# Designing a minibinder against a DinB family protein

The target, a DinB family protein: MPATLFRTLFEHKAWANQDLLTQLITHQQPDHAKSWRLATRLMNHLNIVDQIFIAHLTGKTHSFTATNTPETPDLLELQSRTMQTDQQLISLVSTQPATFFEQRIEFVFTDGKHGSMTAAEILMHLITHGSYHRGQIGRVIYDSNAKISPDILTGFLHRNRELN

The starting binder, 82 residues long: MSVIEEFKSELESKDFESREDQKEFVSEYASEHPDEKYEIMKAVAKKIGDKESEDLIDEFKDADPEYYDEVFYAILSMMLSY

In silico complex, binder last:
Amino acid sequence: MPATLFRTLFEHKAWANQDLLTQLITHQQPDHAKSWRLATRLMNHLNIVDQIFIAHLTGKTHSFTATNTPETPDLLELQSRTMQTDQQLISLVSTQPATFFEQRIEFVFTDGKHGSMTAAEILMHLITHGSYHRGQIGRVIYDSNAKISPDILTGFLHRNRELN
Amino acid sequence: MSVIEEFKSELESKDFESREDQKEFVSEYASEHPDEKYEIMKAVAKKIGDKESEDLIDEFKDADPEYYDEVFYAILSMMLSY
């Protein structure tokens, strides 16, 4: 079932995002200020893109004119906002009929270009886009004391199996 | 015309179909002109109006060469990703 597959993927995304944000908050240091500002902006970009596509998936409008904000947000605020966005995505994919995932959605990107994707294609983009930027963040902070958990799906599935 | 002047002219005049096409154009141009990579990235940040990215490019300009390429690609991806 597409809903079950996407629920698992977005549950993993939610966990991976919070693990990374907790590491950023815990290990923030003055001698890594530029790396932390870039990492924070990458995480913010990931979240803003999620919010833009939630609007498209739900037929709502949004007010974003770009895929990031002019100001770098506070990490605790970003952590809270990312948690809310990830819960929205989990709820969205968990409550849709199978036909939703095949629906073609027409929208306008923040640069004014026309976009046309199925709901499943959009959801796949949010998963891969998130993993891509989390990987970049890990590289940006590579020489810090932060302990980046592997956000590998197989490890997540192993920890969360209910059957024996 | 210098490399950076030619880049700025092409960046302004091209009608990119998507942000991914724009990212590919910038990445290819920077790869072909490694000595101008810093100025290429600055020009993109200025065109987009992303002041924080412009400042980050400046702050990372003297980083270790291997790390510098990864940082610049991350900034580019962030600026031009949907």

The site includes a positively charged target helix bearing Lys34, Arg37 and Arg41 alongside hydrophobic Leu38 and Leu42. Another helical stretch runs from His125 to Val140, and Phe109, Asp111 and Lys113 form a further patch. All structures and binding effects here are predicted by models, and none is an experimental finding.

Every replacement is in the binder. Each variant is built on the running best and compared with it.

## The basic helix and its neighbours

What happens on changing leucine 56 to phenylalanine and glutamate 59 to aspartate? Leu56 rests against target Arg37 and Leu38, while Glu59 touches target Lys34 and forms a salt bridge with Arg37.

Prediction: The modelled interface deteriorates sharply. Both new residues keep the old partners, and Phe56 also reaches target Arg41, which loses its salt bridge to binder Asp50. The larger ring may disturb that pairing, though the shorter acid could also contribute.

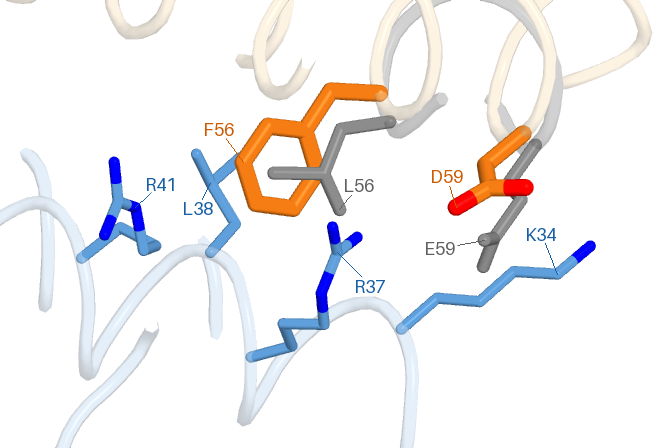
Leucine 56 to phenylalanine and glutamate 59 to aspartate, with old side chains gray, new ones orange, and target Lys34, Arg37, Leu38 and Arg41 blue. Only one of the repeated predictions is pictured each time, with dashes for its possible hydrogen bonds; a bond that most other predictions lack is treated as absent in the text.

What about leucine 56 to glutamate with methionine 78 to leucine? Leu56 covers target Arg37 and Leu38, and Met78 lies against target Arg41, Leu42 and His45.

Prediction: Predicted binding is greatly reduced. Glu56 pairs with target Arg37 and Leu78 keeps methionine's partners, but polar links to target Arg41, Thr72 and Lys113 disappear. A new salt bridge may not repay the cost of placing a charge against hydrophobic Leu38.

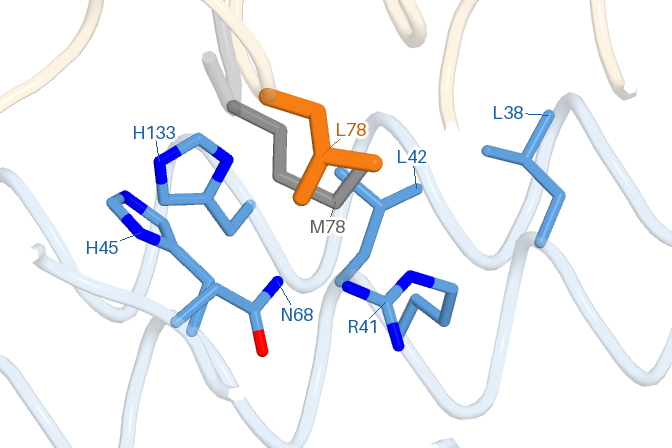
Methionine 78 to leucine, near target Leu38, Arg41, Leu42 and His45.

How does the binder respond to glutamate 70 to aspartate and alanine 74 to isoleucine? Glu70 forms a salt bridge with target Arg139, and Ala74 touches target Gln136.

Prediction: The modelled interface improves, and this variant becomes the running best. Asp70 keeps the bridge and also packs against Arg139. Ile74 reaches target Leu42, Gln136, Arg139 and Val140, although binder Ser77 loses its hydrogen bond to target Tyr132. Closer packing at either position could explain the gain.

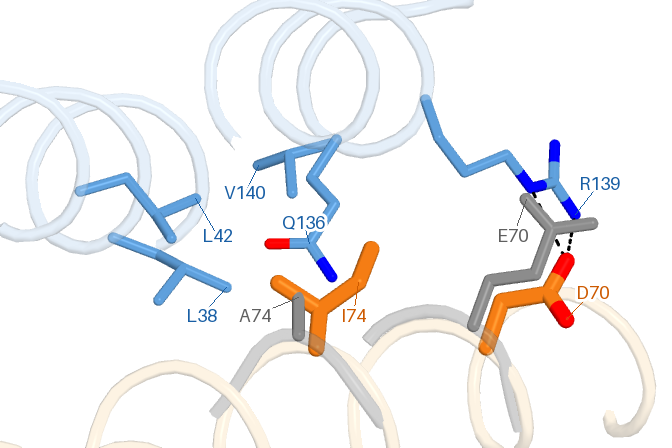
Alanine 74 to isoleucine and glutamate 70 to aspartate, near target Leu42, Gln136, Arg139 and Val140.

What follows from aspartate 55 to tyrosine and leucine 56 to asparagine? Asp55 only grazes target Arg37, whereas Leu56 now contacts target Lys34, Arg37 and Leu38.

Prediction: Predicted affinity decreases. Tyr55 settles against Arg37, but Asn56 makes only glancing contacts, and binder Glu52 loses its salt bridge to that arginine. A small polar amide probably substitutes poorly for leucine's hydrocarbon surface.

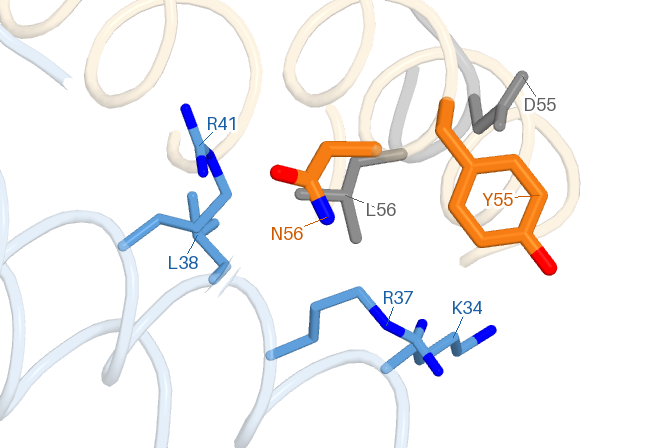
Leucine 56 to asparagine and aspartate 55 to tyrosine, beside target Lys34, Arg37, Leu38 and Arg41.

## Around target Asp111

What comes of leucine 56 to arginine with tyrosine 82 to methionine? Leu56 sits on the target's basic helix. Tyr82 packs against target Phe109 and Asp111, hydrogen-bonds to Asp111, and bonds through its backbone to target His125.

Prediction: The pair is predicted to be severely damaging. The binder cannot be placed reliably, so there are no new contacts to interpret. Repulsion between Arg56 and the basic helix is plausible, but conjectural.

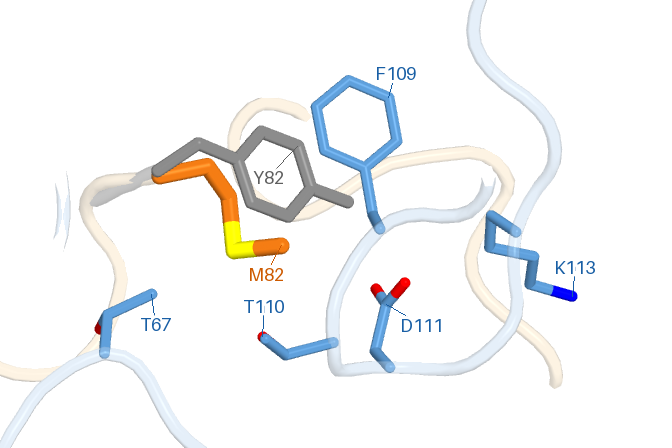
Tyrosine 82 to methionine, with target Thr67, Phe109, Asp111 and Lys113.

What if we change serine 9 to glutamate, arginine 19 to methionine and isoleucine 74 to alanine? Ser9 has no stable contact, Arg19 forms a salt bridge with target Asp111, and Ile74 touches target Leu42, Gln136, Arg139 and Val140.

Prediction: Predicted binding is improved, giving a new running best. Met19 touches Asp111 without a charge pair, and Glu9 stays off the interface. Ala74 packs only against Gln136, while binder Ser77 regains its bond to target Tyr132. The contacts do not clearly explain the gain, but isoleucine's extra packing appears dispensable.

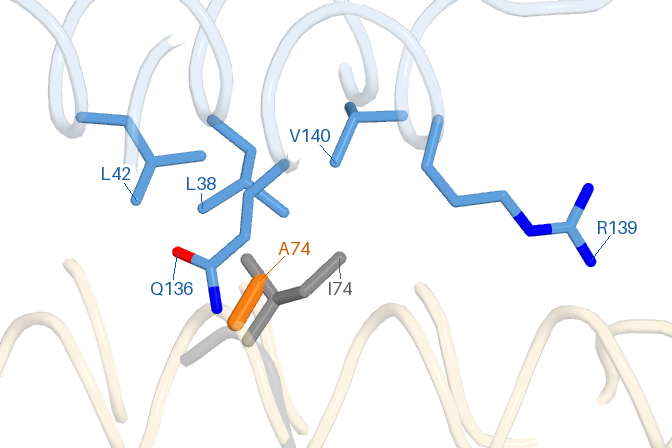
Isoleucine 74 to alanine, near target Leu42, Gln136, Arg139 and Val140.

How do glutamate 59 to aspartate, tyrosine 73 to phenylalanine and tyrosine 82 to phenylalanine fare? Glu59 contacts target Lys34 and Arg37, Tyr73 brushes target Tyr132 and Gln136, and Tyr82 lies on target Phe109 and bonds to Asp111.

Prediction: The modelled interface deteriorates. Asp59 and Phe73 keep the same neighbours, and Phe82 retains the packing but loses the hydrogen bond to Asp111. The missing hydroxyl may matter, although Asp59 has now appeared in two losing variants.

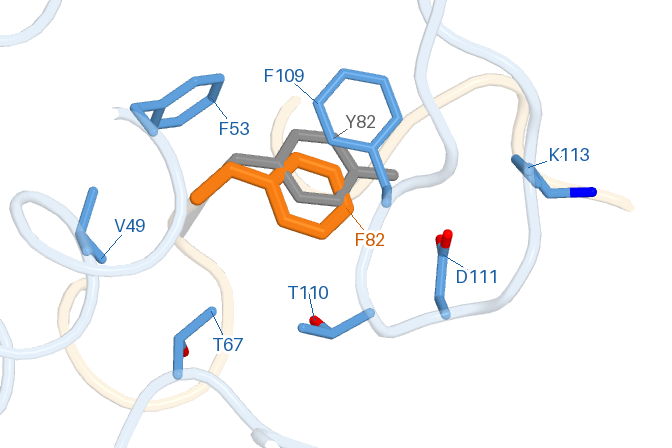
Tyrosine 82 to phenylalanine, with target Val49, Phe53, Phe109 and Asp111.

## Target Lys34 and the histidine patch

What is the effect of lysine 46 to glutamate, alanine 63 to glutamate and aspartate 69 to asparagine? None of the old residues touches the target consistently.

Prediction: Predicted binding is essentially unchanged, and the running best stands. Glu63 gains a salt bridge with target Lys34, while binder Ser77 loses its bond to target Tyr132. The two effects may offset each other, or both may be small.

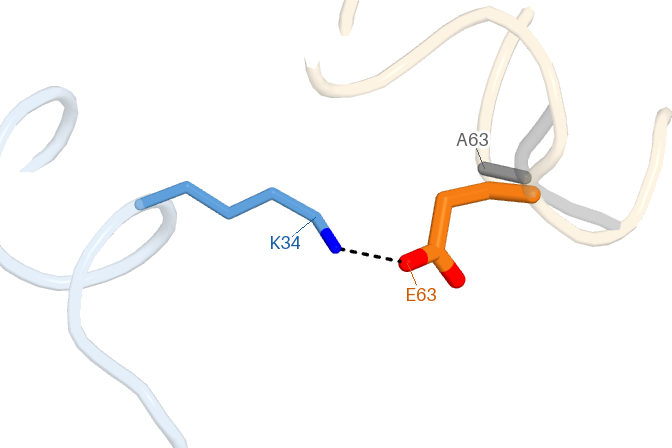
Alanine 63 to glutamate, beside target Lys34.

And if alanine 63 to glutamate comes with glutamate 12 to aspartate? Neither Ala63 nor Glu12 has a lasting target contact.

Prediction: The pair is predicted to be tolerated, with no clear gain, and is not carried forward. Glu63 again bridges to target Lys34, this time with no loss elsewhere. Water competes for exposed charges, which may leave this bridge worth little by itself.

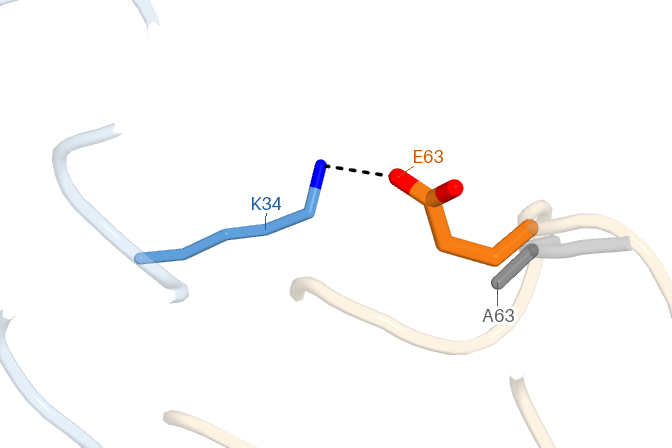
Target Lys34 and the replacement of alanine 63 with glutamate.

What should we expect from aspartate 15 to glutamate, valine 71 to proline and serine 81 to glutamine? Asp15 pairs with target Lys113, Val71 grazes target Leu38, and Ser81 hydrogen-bonds to target His129 and, through its backbone, Thr67.

Prediction: Predicted affinity decreases steeply. Gln81 bonds to target His133 instead of His129, Glu15 loses the salt bridge, and binder Tyr67 loses its hold on target Ser35 and Val140. Proline lacks the backbone hydrogen a helix needs, so Pro71 may distort the helix carrying Tyr67.

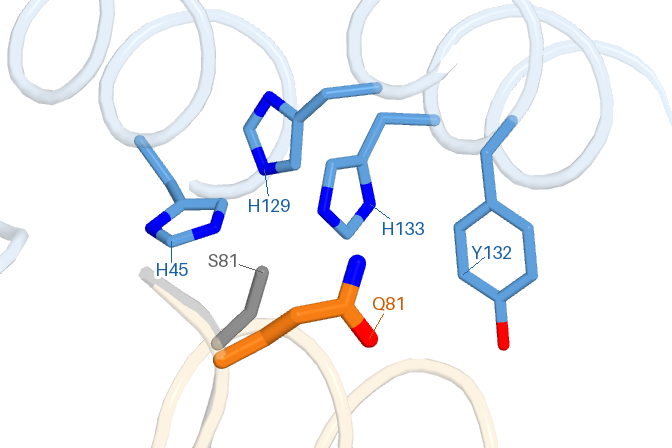
Serine 81 to glutamine, among target His45, His129, Tyr132 and His133.

Where does alanine 63 to glutamate with tyrosine 68 to arginine lead? Neither old residue makes a steady contact with the target.

Prediction: The combination is predicted to be advantageous and becomes the running best. Glu63 bridges to target Lys34, while Arg68 finds no stable partner on the target. Elsewhere, binder Lys23 bonds to target Tyr132 and binder Tyr67 packs against target Arg139. Since the earlier Glu63 variants bring no gain, Arg68 may help indirectly, alone or together with Glu63.

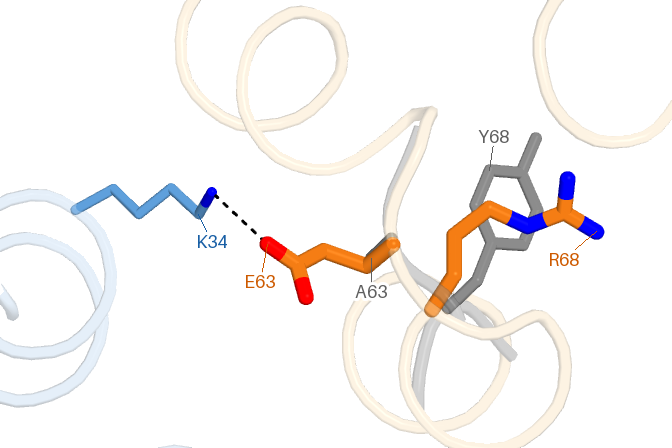
Alanine 63 to glutamate and tyrosine 68 to arginine, with target Lys34.

What about glutamate 17 to leucine and serine 81 to arginine? Glu17 skims target Lys113, and Ser81 bonds to target Thr67 and His129.

Prediction: Predicted binding is reduced. Leu17 remains peripheral. Arg81 trades serine's bonds for a backbone bond to target His45 and packing against His129 and Tyr132. Binder Lys23 loses its bond to Tyr132, and binder Tyr82 its packing against target Asp111. Like glutamine, arginine may be too long for this spot.

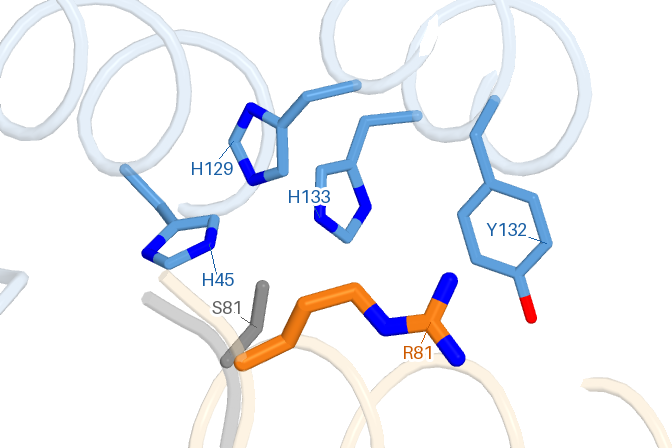
Serine 81 to arginine, among target His45, His129, Tyr132 and His133.

How do two amides fare, glutamate 59 to glutamine and tyrosine 82 to asparagine? Glu59 touches target Lys34 and pairs with Arg37, while Tyr82 engages target Phe109 and Asp111.

Prediction: Predicted affinity stays about level, so the running best is kept. Gln59 loses the salt bridge, but binder Asp55 forms one with Arg37. Asn82 gives up Asp111, still touches Phe109, and makes a backbone bond to target His125. These substitute contacts may compensate, suggesting that neither old side chain is essential.

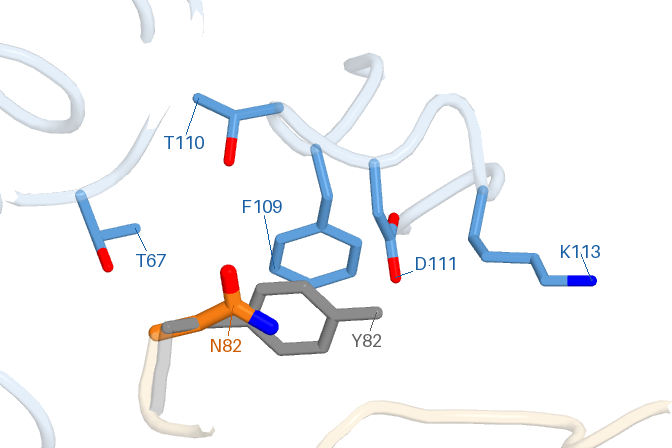
Tyrosine 82 to asparagine, with target Thr67, Phe109, Asp111 and Lys113.

## From target Arg139 to Leu42

What happens with phenylalanine 60 to valine, tyrosine 67 to leucine and aspartate 70 to tryptophan? Phe60 rests on target Lys34 and Ser35. Tyr67 packs against target Arg139, Val140 and Tyr142 and hydrogen-bonds to Ser35 and the Val140 backbone. Asp70 pairs with Arg139.

Prediction: The modelled interface deteriorates greatly. Val60 and Leu67 scarcely reach the target, and Trp70 touches Arg139 without a salt bridge. Losing two well-seated rings and a charge pair probably outweighs the contacts gained elsewhere.

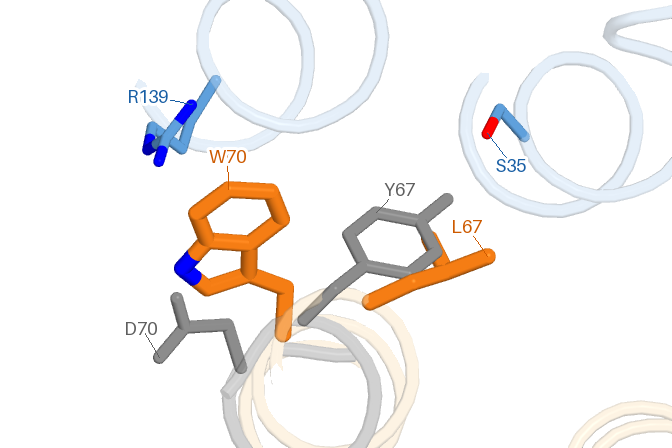
Tyrosine 67 to leucine and aspartate 70 to tryptophan near target Ser35 and Arg139, with the old binder superimposed on the new pose.

What if aspartate 70 to tryptophan comes instead with isoleucine 75 to tryptophan? Asp70 bridges to target Arg139, and Ile75 lies against target Leu38.

Prediction: This variant is predicted to be strongly damaging. Trp70 spreads over target Gln136, Arg139 and Val140, Trp75 stays on Leu38, and binder Glu52 rearranges its contacts. The lost charge pair at position 70, crowding by two large rings, or both may be responsible.

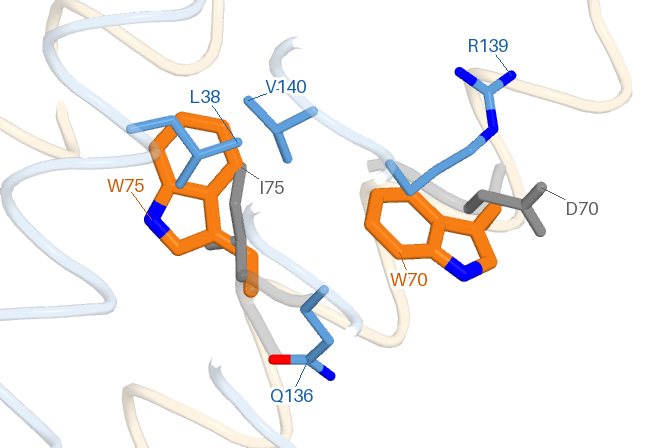
Aspartate 70 to tryptophan and isoleucine 75 to tryptophan, near target Leu38, Gln136, Arg139 and Val140.

What results from leucine 56 to glycine and methionine 78 to leucine? Leu56 contacts target Lys34, Arg37 and Leu38, and Met78 contacts target Arg41, Leu42 and His45.

Prediction: Predicted affinity decreases. Gly56 has no stable contact, Leu78 no longer packs against His45, and binder Asp15 and Asp50 lose their salt bridges. Glycine probably leaves a gap and may loosen its helix, though its effect cannot be separated from that of Leu78.

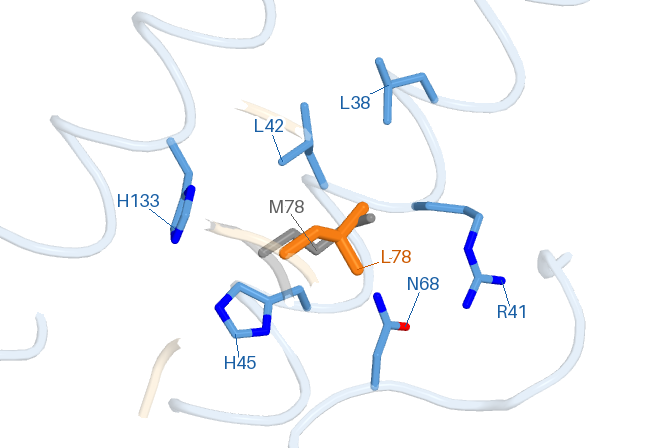
Methionine 78 to leucine, beside target Leu38, Arg41, Leu42 and His45.

## The whole interface

The overall best design is the variant that introduces Glu63 and Arg68 together: MSVIEEFKEELESKDFESMEDQKEFVSEYASEHPDEKYEIMKAVAKKIGDKESEDLIDEFKDEDPEYRDDVFYAILSMMLSY

Its predicted binding is greatly improved over the start, and its modelled interface is confident. It carries serine 9 to glutamate, arginine 19 to methionine, alanine 63 to glutamate, tyrosine 68 to arginine and glutamate 70 to aspartate.

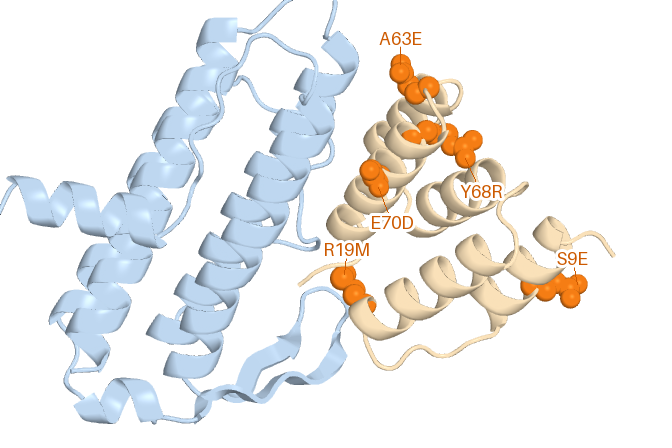
The final complex, with the target pale blue, the binder pale orange and side chains that differ from the start as orange spheres.

What, then, does this target want? Because the replacements come in groups, preferences at single positions are inferences. The predictions favor a hydrophobic centre of moderate bulk, with binder Leu56, Ile75 and Met78 over target Leu38 and Leu42, and alanine sufficient at position 74. Beside it they favor aromatic binder Phe60 and Tyr67, the latter both packing and hydrogen-bonding.

Around that centre, they favor binder acids facing target bases: Asp70 at Arg139, Asp50 at Arg41, Glu52 at Arg37 and Asp15 at Lys113. Binder Glu63 reaches target Lys34, but accompanies a gain only alongside Arg68. A small polar serine at binder position 81 suits target His129, while positions 59 and 82 accept glutamine and asparagine together.

The predictions disfavor charged, polar, aromatic or glycine replacements for binder Leu56, leucine at 78, long side chains at 81, tryptophans at 70 and 75, smaller side chains at 60 and 67, and proline within the helix at 71.